Side-chain replacements in a minibinder against a PTS EIIB type-2 domain-containing protein

The target was a PTS EIIB type-2 domain-containing protein from the Terrabacteria group.

Target sequence: MTSIHGGSIRKVVVACDAGMGSSVMLASQLRRELRGAPVIVEHHSIATIPDDADVVLCQLGLAGRARAGAPGSVVVGFRMFLGDPAVARVVAAVKQGGVVFGTPGS

Starting binder sequence: SNSVVERFKRLFAEFVKNHPEYAELFAESYADYLAYIQELANSDDEEDQEEAEVLAAAFTKWMHQEVKRREAA

This is the structural model for those sequences.
């Protein structure tokens, strides 16, 4: 999936390699920023992304694997665990309504 | 306040002392967690202060589990 309207987002998944604890922190930040919105935030490994994930956030280097494992999700790659603009765009789309575009394929 | 922050710093310093070969592996993640835990601990929101404790515990557990996993291989 290549894009989704923010009003349609119900589940955001932060996906990581098994050894990446910083994804837990990012999921915590997202839950805090999205308090009150009808959106669930989960943290999963790339291998266990649930089928009902609308948006998958992962580091750019993992985006290809995330697209392969989650073809029904919009995959958004980020570079920074704190303050990344791609993450901010997902939050803004949920809160304000807008389109989230997936990160282009490698 | 800063009690969770000081405990988190102390636990990481102890981890680095005991596992110097793993310190670099966690350094960037630690810096990110520390910054966020400081923000949460300074918040007036009780949920934020509780989350600081949860994250400090989760990071500490993750470090020790990762060392165990790598040494078992």
């Amino acid at each position: 999936m290549t894009s989704i309207h923010g009003g349609s987002i119900r589940k955001v998944v932060v996906a990581c390699d098994a050894g990446m604890g910083s994804s837990v922190m990012l999921a915590s930040q997202l839950r805090r920023e999205l308090r009150g919105a009808p959106v669930i935030v989960e943290h999963h490994s790339i291998a266990t992304i649930p089928d009902d994930a609308d948006v998958v956030l992962c580091q750019l280097g993992l985006a290809g694997r995330a697209r392969a494992g989650a073809p029904g999700s919009v995959v958004v790659g980020f570079r920074m665990f704190l303050g990344d603009p791609a993450v901010a765009r997902v939050v803004a789309a949920v809160k304000q309504g807008g389109v989230v575009f997936g990160t282009p394929g490698s | 306040s800063n009690s969770v922050v000081e405990r988190f710093k102390r636990l990481f310093a102890e981890f680095v002392k005991n596992h110097p070969e793993y310190a670099e592996l966690f350094a960037e993640s630690y810096a990110d967690y520390l910054a966020y835990i400081q923000e949460l601990a300074n918040s007036d929101d009780e949920e934020d202060q509780e989350e600081a404790e949860v994250l400090a515990a989760a990071f500490t557990k993750w470090m020790h589990q990762e060392v165990k996993r790598r040494e078992a291989a």

Nothing reported here was measured; every structure and outcome was a computed prediction.

The first mutant, Glu50Arg, was classified as neutral for predicted affinity relative to the starting design. Position 50, in the binder's third helix, made no lasting contact with the target as either glutamate or arginine, which probably explained why the charge reversal was tolerated. Elsewhere, hydrogen bonds to target Ser22 and Gly19 and a contact with target Leu82 disappeared without evident cost. The starting design remained the current lead.

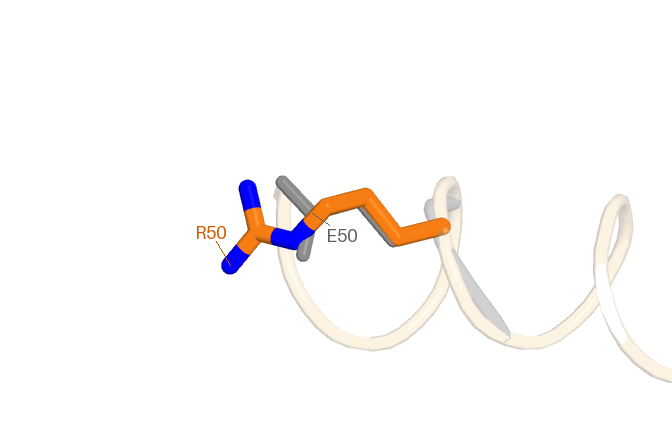
Glu50Arg, with the old side chain in gray and the new one in orange; target residues, blue in the close-ups, were too distant to be drawn. Here and below, any dashes link polar atoms that lie close in one sampled model; the text goes by what most predictions agree on, which may be fewer bonds.

For Tyr33Lys, in the second helix, the predicted consequence for complex formation was a large loss. The tyrosine had rested against target Gly21 and Met25 and hydrogen-bonded to the Gly21 backbone, whereas the mutant could not be placed reliably on the target. A flexible, charged lysine was presumably a poor substitute for a flat ring over this glycine and methionine surface.

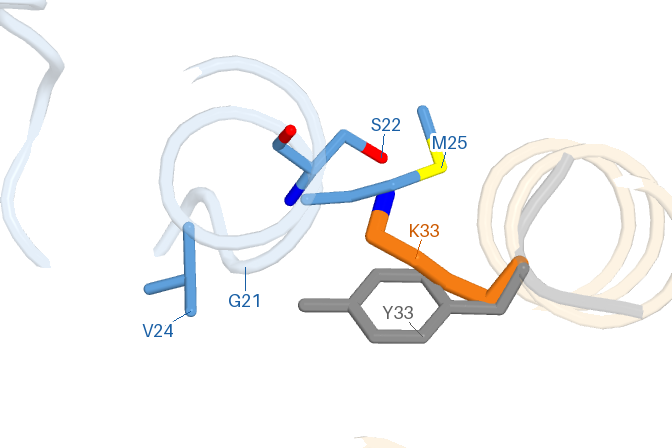
Tyr33Lys, laid onto the earlier design's pose, with target Gly21, Ser22, Val24 and Met25.

The binder bearing Ala58Val and Trp62Tyr, both in the third helix, was predicted to bind about as well as the current lead and was not kept. Valine reached target Val24, which alanine had not. Tyrosine preserved the tryptophan's packing against target Gly19, Met20 and Gly21 but lacked its hydrogen bond to the Gly19 backbone, and the bond from binder Ser29 to target Ser22 also lapsed. The replacements could have been individually neutral or have offset each other.

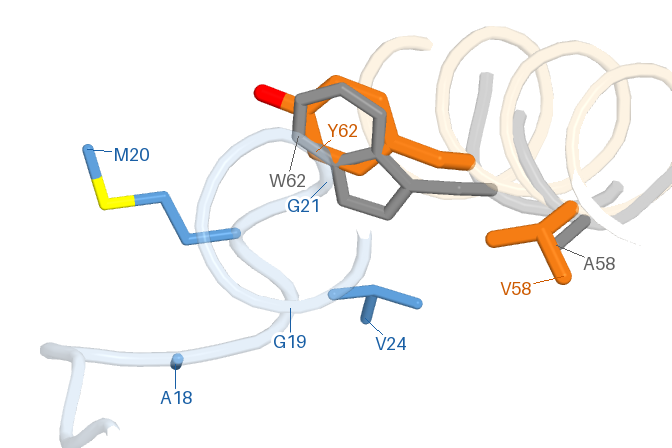
Trp62Tyr and Ala58Val with target Ala18, Gly19, Met20, Gly21 and Val24.

The modeled complex suggested that Asp32Phe with Tyr36Trp, both in the second helix, loosened binding relative to the current lead. Phenylalanine kept the aspartate's contact with target Met25 but lost target Leu82. Tryptophan covered target Met25, Ser28 and Gln29 as tyrosine had, and additionally reached Arg32 and hydrogen-bonded to Ser28. Binder Glu51 gained a salt bridge to target Arg31, while binder Ser29 lost its bond to target Ser22. The added contacts evidently did not compensate, although neither replacement could be blamed alone.

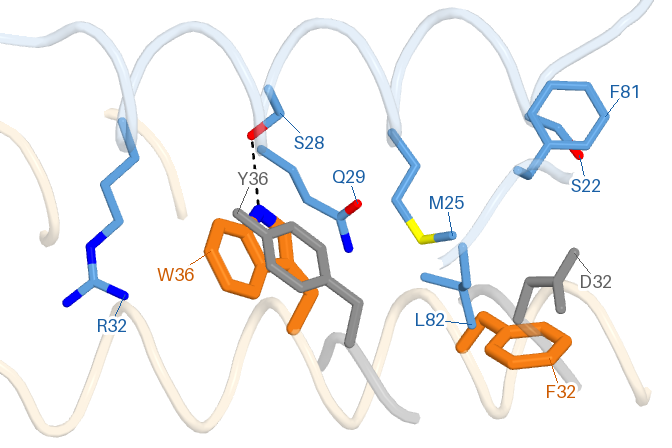
Tyr36Trp and Asp32Phe with target residues including Met25, Ser28, Gln29, Arg32 and Leu82.

The predicted binding outcome for Asn2Met with Ala58Val, compared with the current lead, was a gain. Position 2, in a loop at the binder's amino terminus, engaged the target neither before nor after. Val58 again met target Val24, while binder Trp62 lost its bond to target Gly19 and its contact with Met20. The hydrophobic pairing of valines was the likelier source of the gain, though it was not tested alone. This mutant became the current lead.

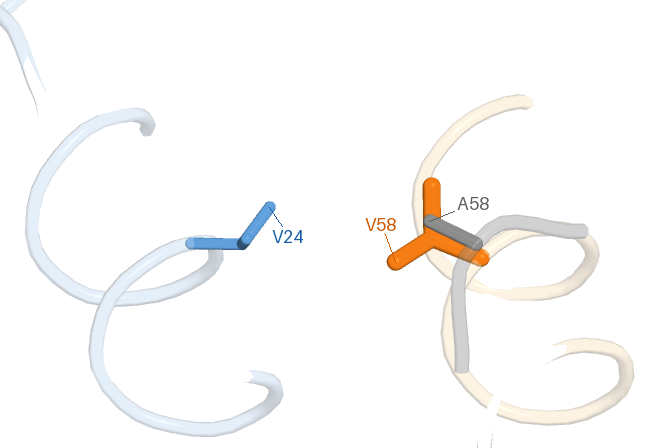
Ala58Val with target Val24.

The next mutant, Trp62Tyr, was classified as affinity-reducing in the prediction. Both rings lay against target Gly19 and Gly21, so the contacts did not explain the difference; the larger indole may have covered the exposed backbone better. The result suggested that tyrosine had masked a benefit of Val58 when the two were combined earlier. Trp62 was retained.

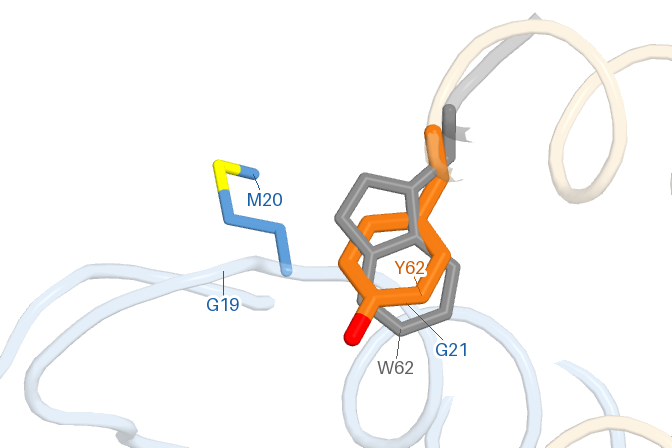
Trp62Tyr with target Gly19, Met20 and Gly21.

For Glu47Asn with Leu55His, both in the third helix, the computed effect on complex formation was a large loss. In the current lead, Glu47 lay against target Arg35 and formed a salt bridge with it, and Leu55 sat against target Ser28. No dependable arrangement emerged for the mutant. Removing the charge, introducing a polar ring in place of leucine, or both could have been responsible.

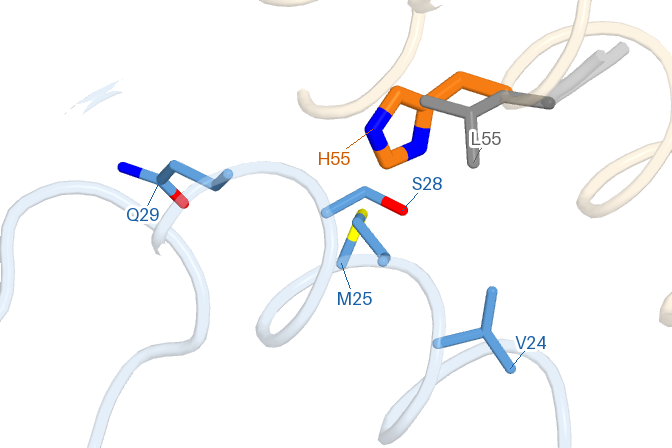
Leu55His with target Val24, Met25, Ser28 and Gln29.

The binder bearing Leu40Arg and Glu51Ala was predicted to bind far less well than the current lead. Leu40, in the second helix, had leaned on target Arg32, and Glu51, in the third, had hydrogen-bonded to target Ser28. The mutant's position on the target was uncertain. Arginine would plausibly repel target Arg32, and an alanine side chain could not accept the hydrogen bond, but these effects were not separated.

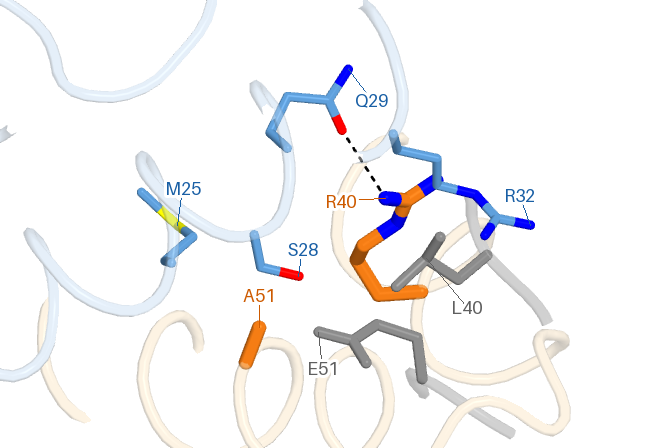
Leu40Arg and Glu51Ala with target Met25, Ser28, Gln29 and Arg32.

Modeling suggested that Ser43Arg greatly loosened binding relative to the current lead. The serine, in the loop between the second and third helices, had only grazed target Arg32, yet the mutant yielded no convincing complex. A bulky cation here probably disturbed the region where the binder's acidic residues paired with target Arg32 and Arg35. A position with little contact was thus not necessarily free to vary.

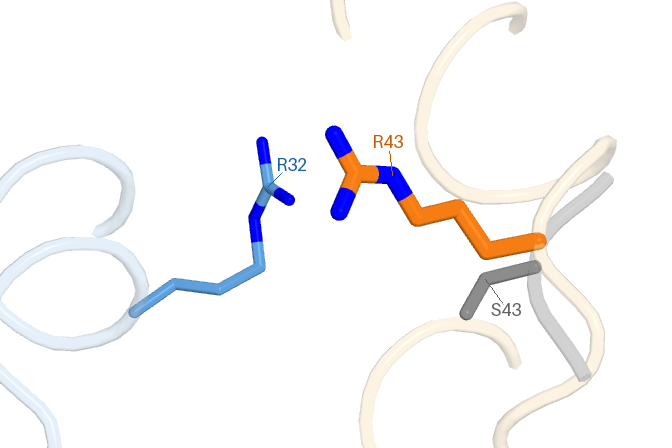
Ser43Arg with target Arg32.

Against the current lead, the predicted binding outcome for Glu39Ala with Glu47Pro was a large loss. Glu39, in the second helix, had formed a salt bridge with target Arg32, and Glu47 another with target Arg35; neither new residue maintained contact with the target. Lost charge pairing was the simplest explanation, although proline might also have altered the start of the third helix.

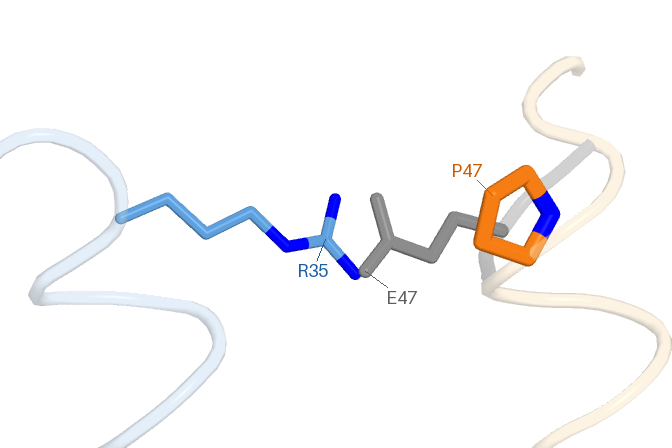
Glu47Pro with target Arg35.

The Val54Arg mutant was classified as neutral for predicted affinity and was not carried forward. Valine at this third-helix position had no persistent target partner, whereas arginine brought its charge near target Arg31. That proximity carried no evident penalty, in contrast to Ser43Arg, perhaps because these side chains could relax into solvent without disrupting an established salt bridge.

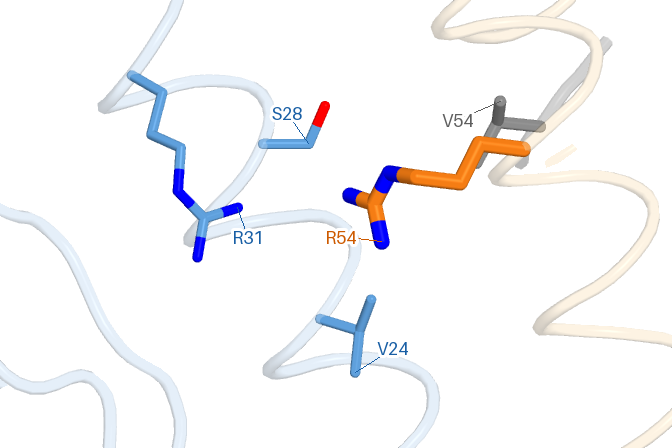
Val54Arg with target Val24, Ser28 and Arg31.

For Tyr33Phe with Glu51Asp, the predicted consequence for complex formation was a large loss. Phenylalanine contacted target Gly21, Ser22 and Met25 but could not hydrogen-bond to the Gly21 backbone, while the shorter aspartate still bonded to target Ser28. Neighboring contacts shifted: binder Leu55 moved from target Ser28 to Val24 and Met25, binder Tyr36 gained a bond to target Ser28, and binder Asp32 left target Met25. The missing hydroxyl was a plausible cause, consistent with Tyr33Lys, but shortening residue 51 could also have pulled the helices out of register.

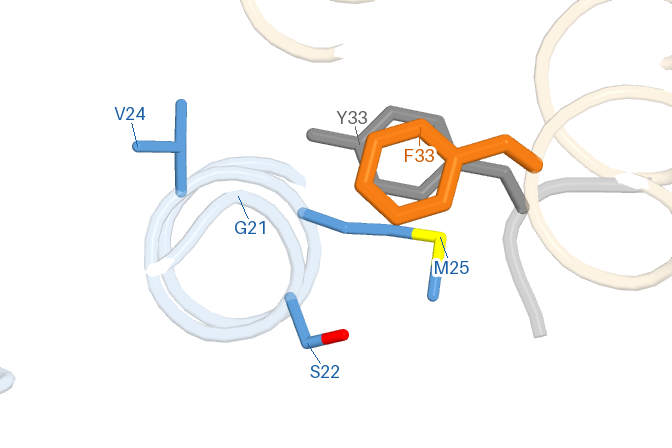
Tyr33Phe with target Gly21, Ser22, Val24 and Met25.

The binder bearing Tyr36His and Leu55Val was computed to hold the target far more weakly than the current lead. There, Tyr36 spanned target Met25, Ser28 and Gln29 and hydrogen-bonded to the Gln29 backbone, with Leu55 also against target Ser28. The mutant had no well-defined binding geometry. Both new side chains were smaller and may have left the center of the interface underfilled.

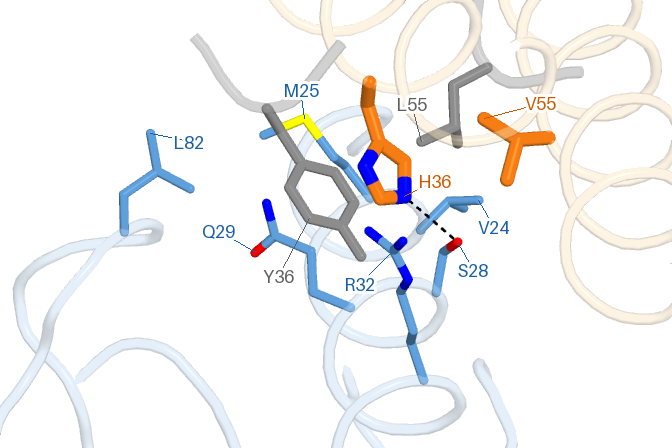
Tyr36His and Leu55Val with target Val24, Met25, Ser28, Gln29, Arg32 and Leu82.

The modeled complex suggested that Val58Phe with Trp62Ser loosened binding relative to the current lead. Phenylalanine met target Val24, as valine had, without finding new partners. Serine gave up the tryptophan's contacts with target Gly19 and Gly21 and only brushed Met20. Together with Trp62Tyr, this pointed to a preference for a large ring at position 62, although a cost from Phe58 was not excluded.

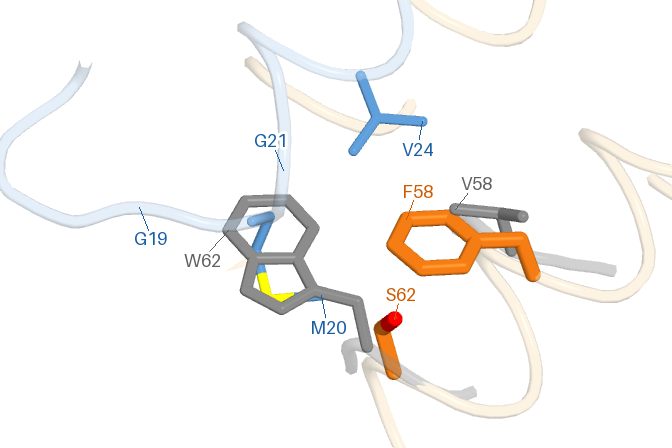
Trp62Ser and Val58Phe with target Gly19, Met20, Gly21 and Val24.

The predicted binding outcome for Ser29Pro, compared with the current lead, was a gain. Serine at this second-helix position had hydrogen-bonded to target Ser22, whereas proline made only glancing contact with it, so the contacts did not account for the improvement. Proline might have favored a local helix shape that suited the target. The hydrogen bond was evidently dispensable, and this mutant became the current lead.

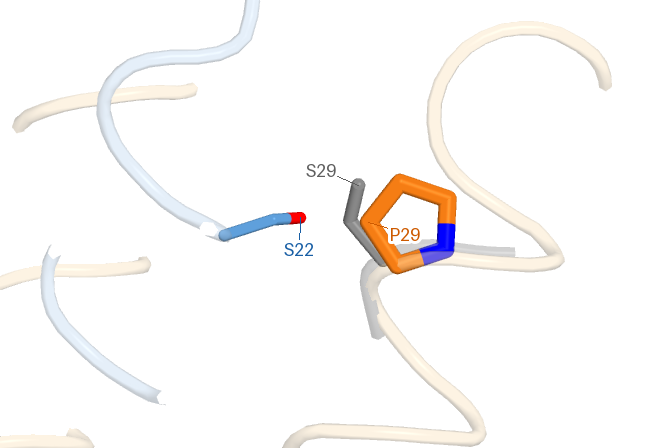
Ser29Pro with target Ser22.

For Glu21Lys with Ala35Thr, both in the second helix, the computed effect on complex formation was a gain. Binder residue 21 had no stable contact with the target in either form. Ala35 had scarcely reached target Leu82, and the larger, branched threonine settled against it. This closer fit was the more direct explanation, but an indirect effect of the charge reversal remained possible. Both replacements were kept.

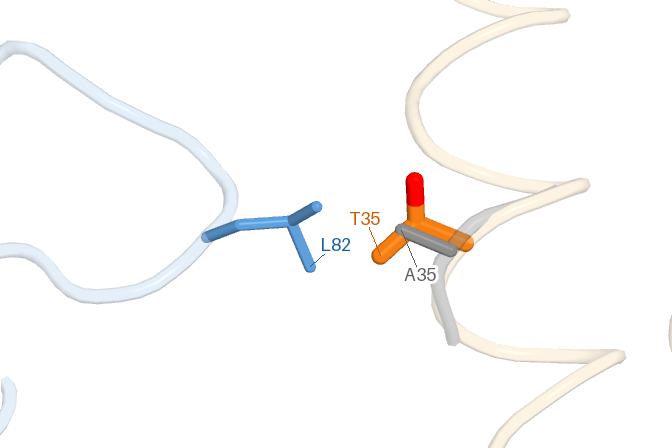
Ala35Thr with target Leu82.

This last mutant was the best design overall, carrying Asn2Met, Glu21Lys, Ser29Pro, Ala35Thr and Ala58Val. It was predicted to bind far better than the starting design, and its interface was modeled with confidence.

Final binder sequence: SMSVVERFKRLFAEFVKNHPKYAELFAEPYADYLTYIQELANSDDEEDQEEAEVLAAVFTKWMHQEVKRREAA

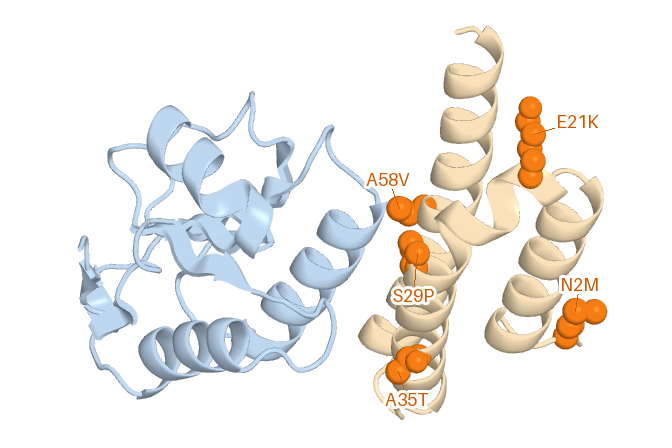
The whole final complex, with the target in pale blue, the binder in pale orange and side chains that differ from the start as orange spheres.

Overall, the predictions favored a binder whose second and third helices laid aromatic and aliphatic side chains along the target helix from Gly21 to Gln29. Position 33 was best served by tyrosine, with its ring against target Gly21 and Met25 and its hydroxyl bonded to backbone, and position 62 by tryptophan near target Met20 and Gly21. Binder Tyr36, Leu55 and the hydrogen-bonding Glu51 surrounded target Ser28, although their importance was inferred only from paired replacements. Target Arg32 and Arg35 called for an acidic patch, supplied by binder Glu39, Asp45, Glu47 and Asp48, with Leu40 providing nonpolar support.

Predicted gains came with that core left intact, and accompanied proline at position 29 and small branched residues at the margins, Val58 against target Val24 and Thr35 against target Leu82. The predictions disfavored mutants that added positive charge or removed acidic residues near target Arg32 and Arg35, replaced binder Tyr33, shrank binder Trp62, or changed the size or polarity of the central binder residues 36, 51 and 55.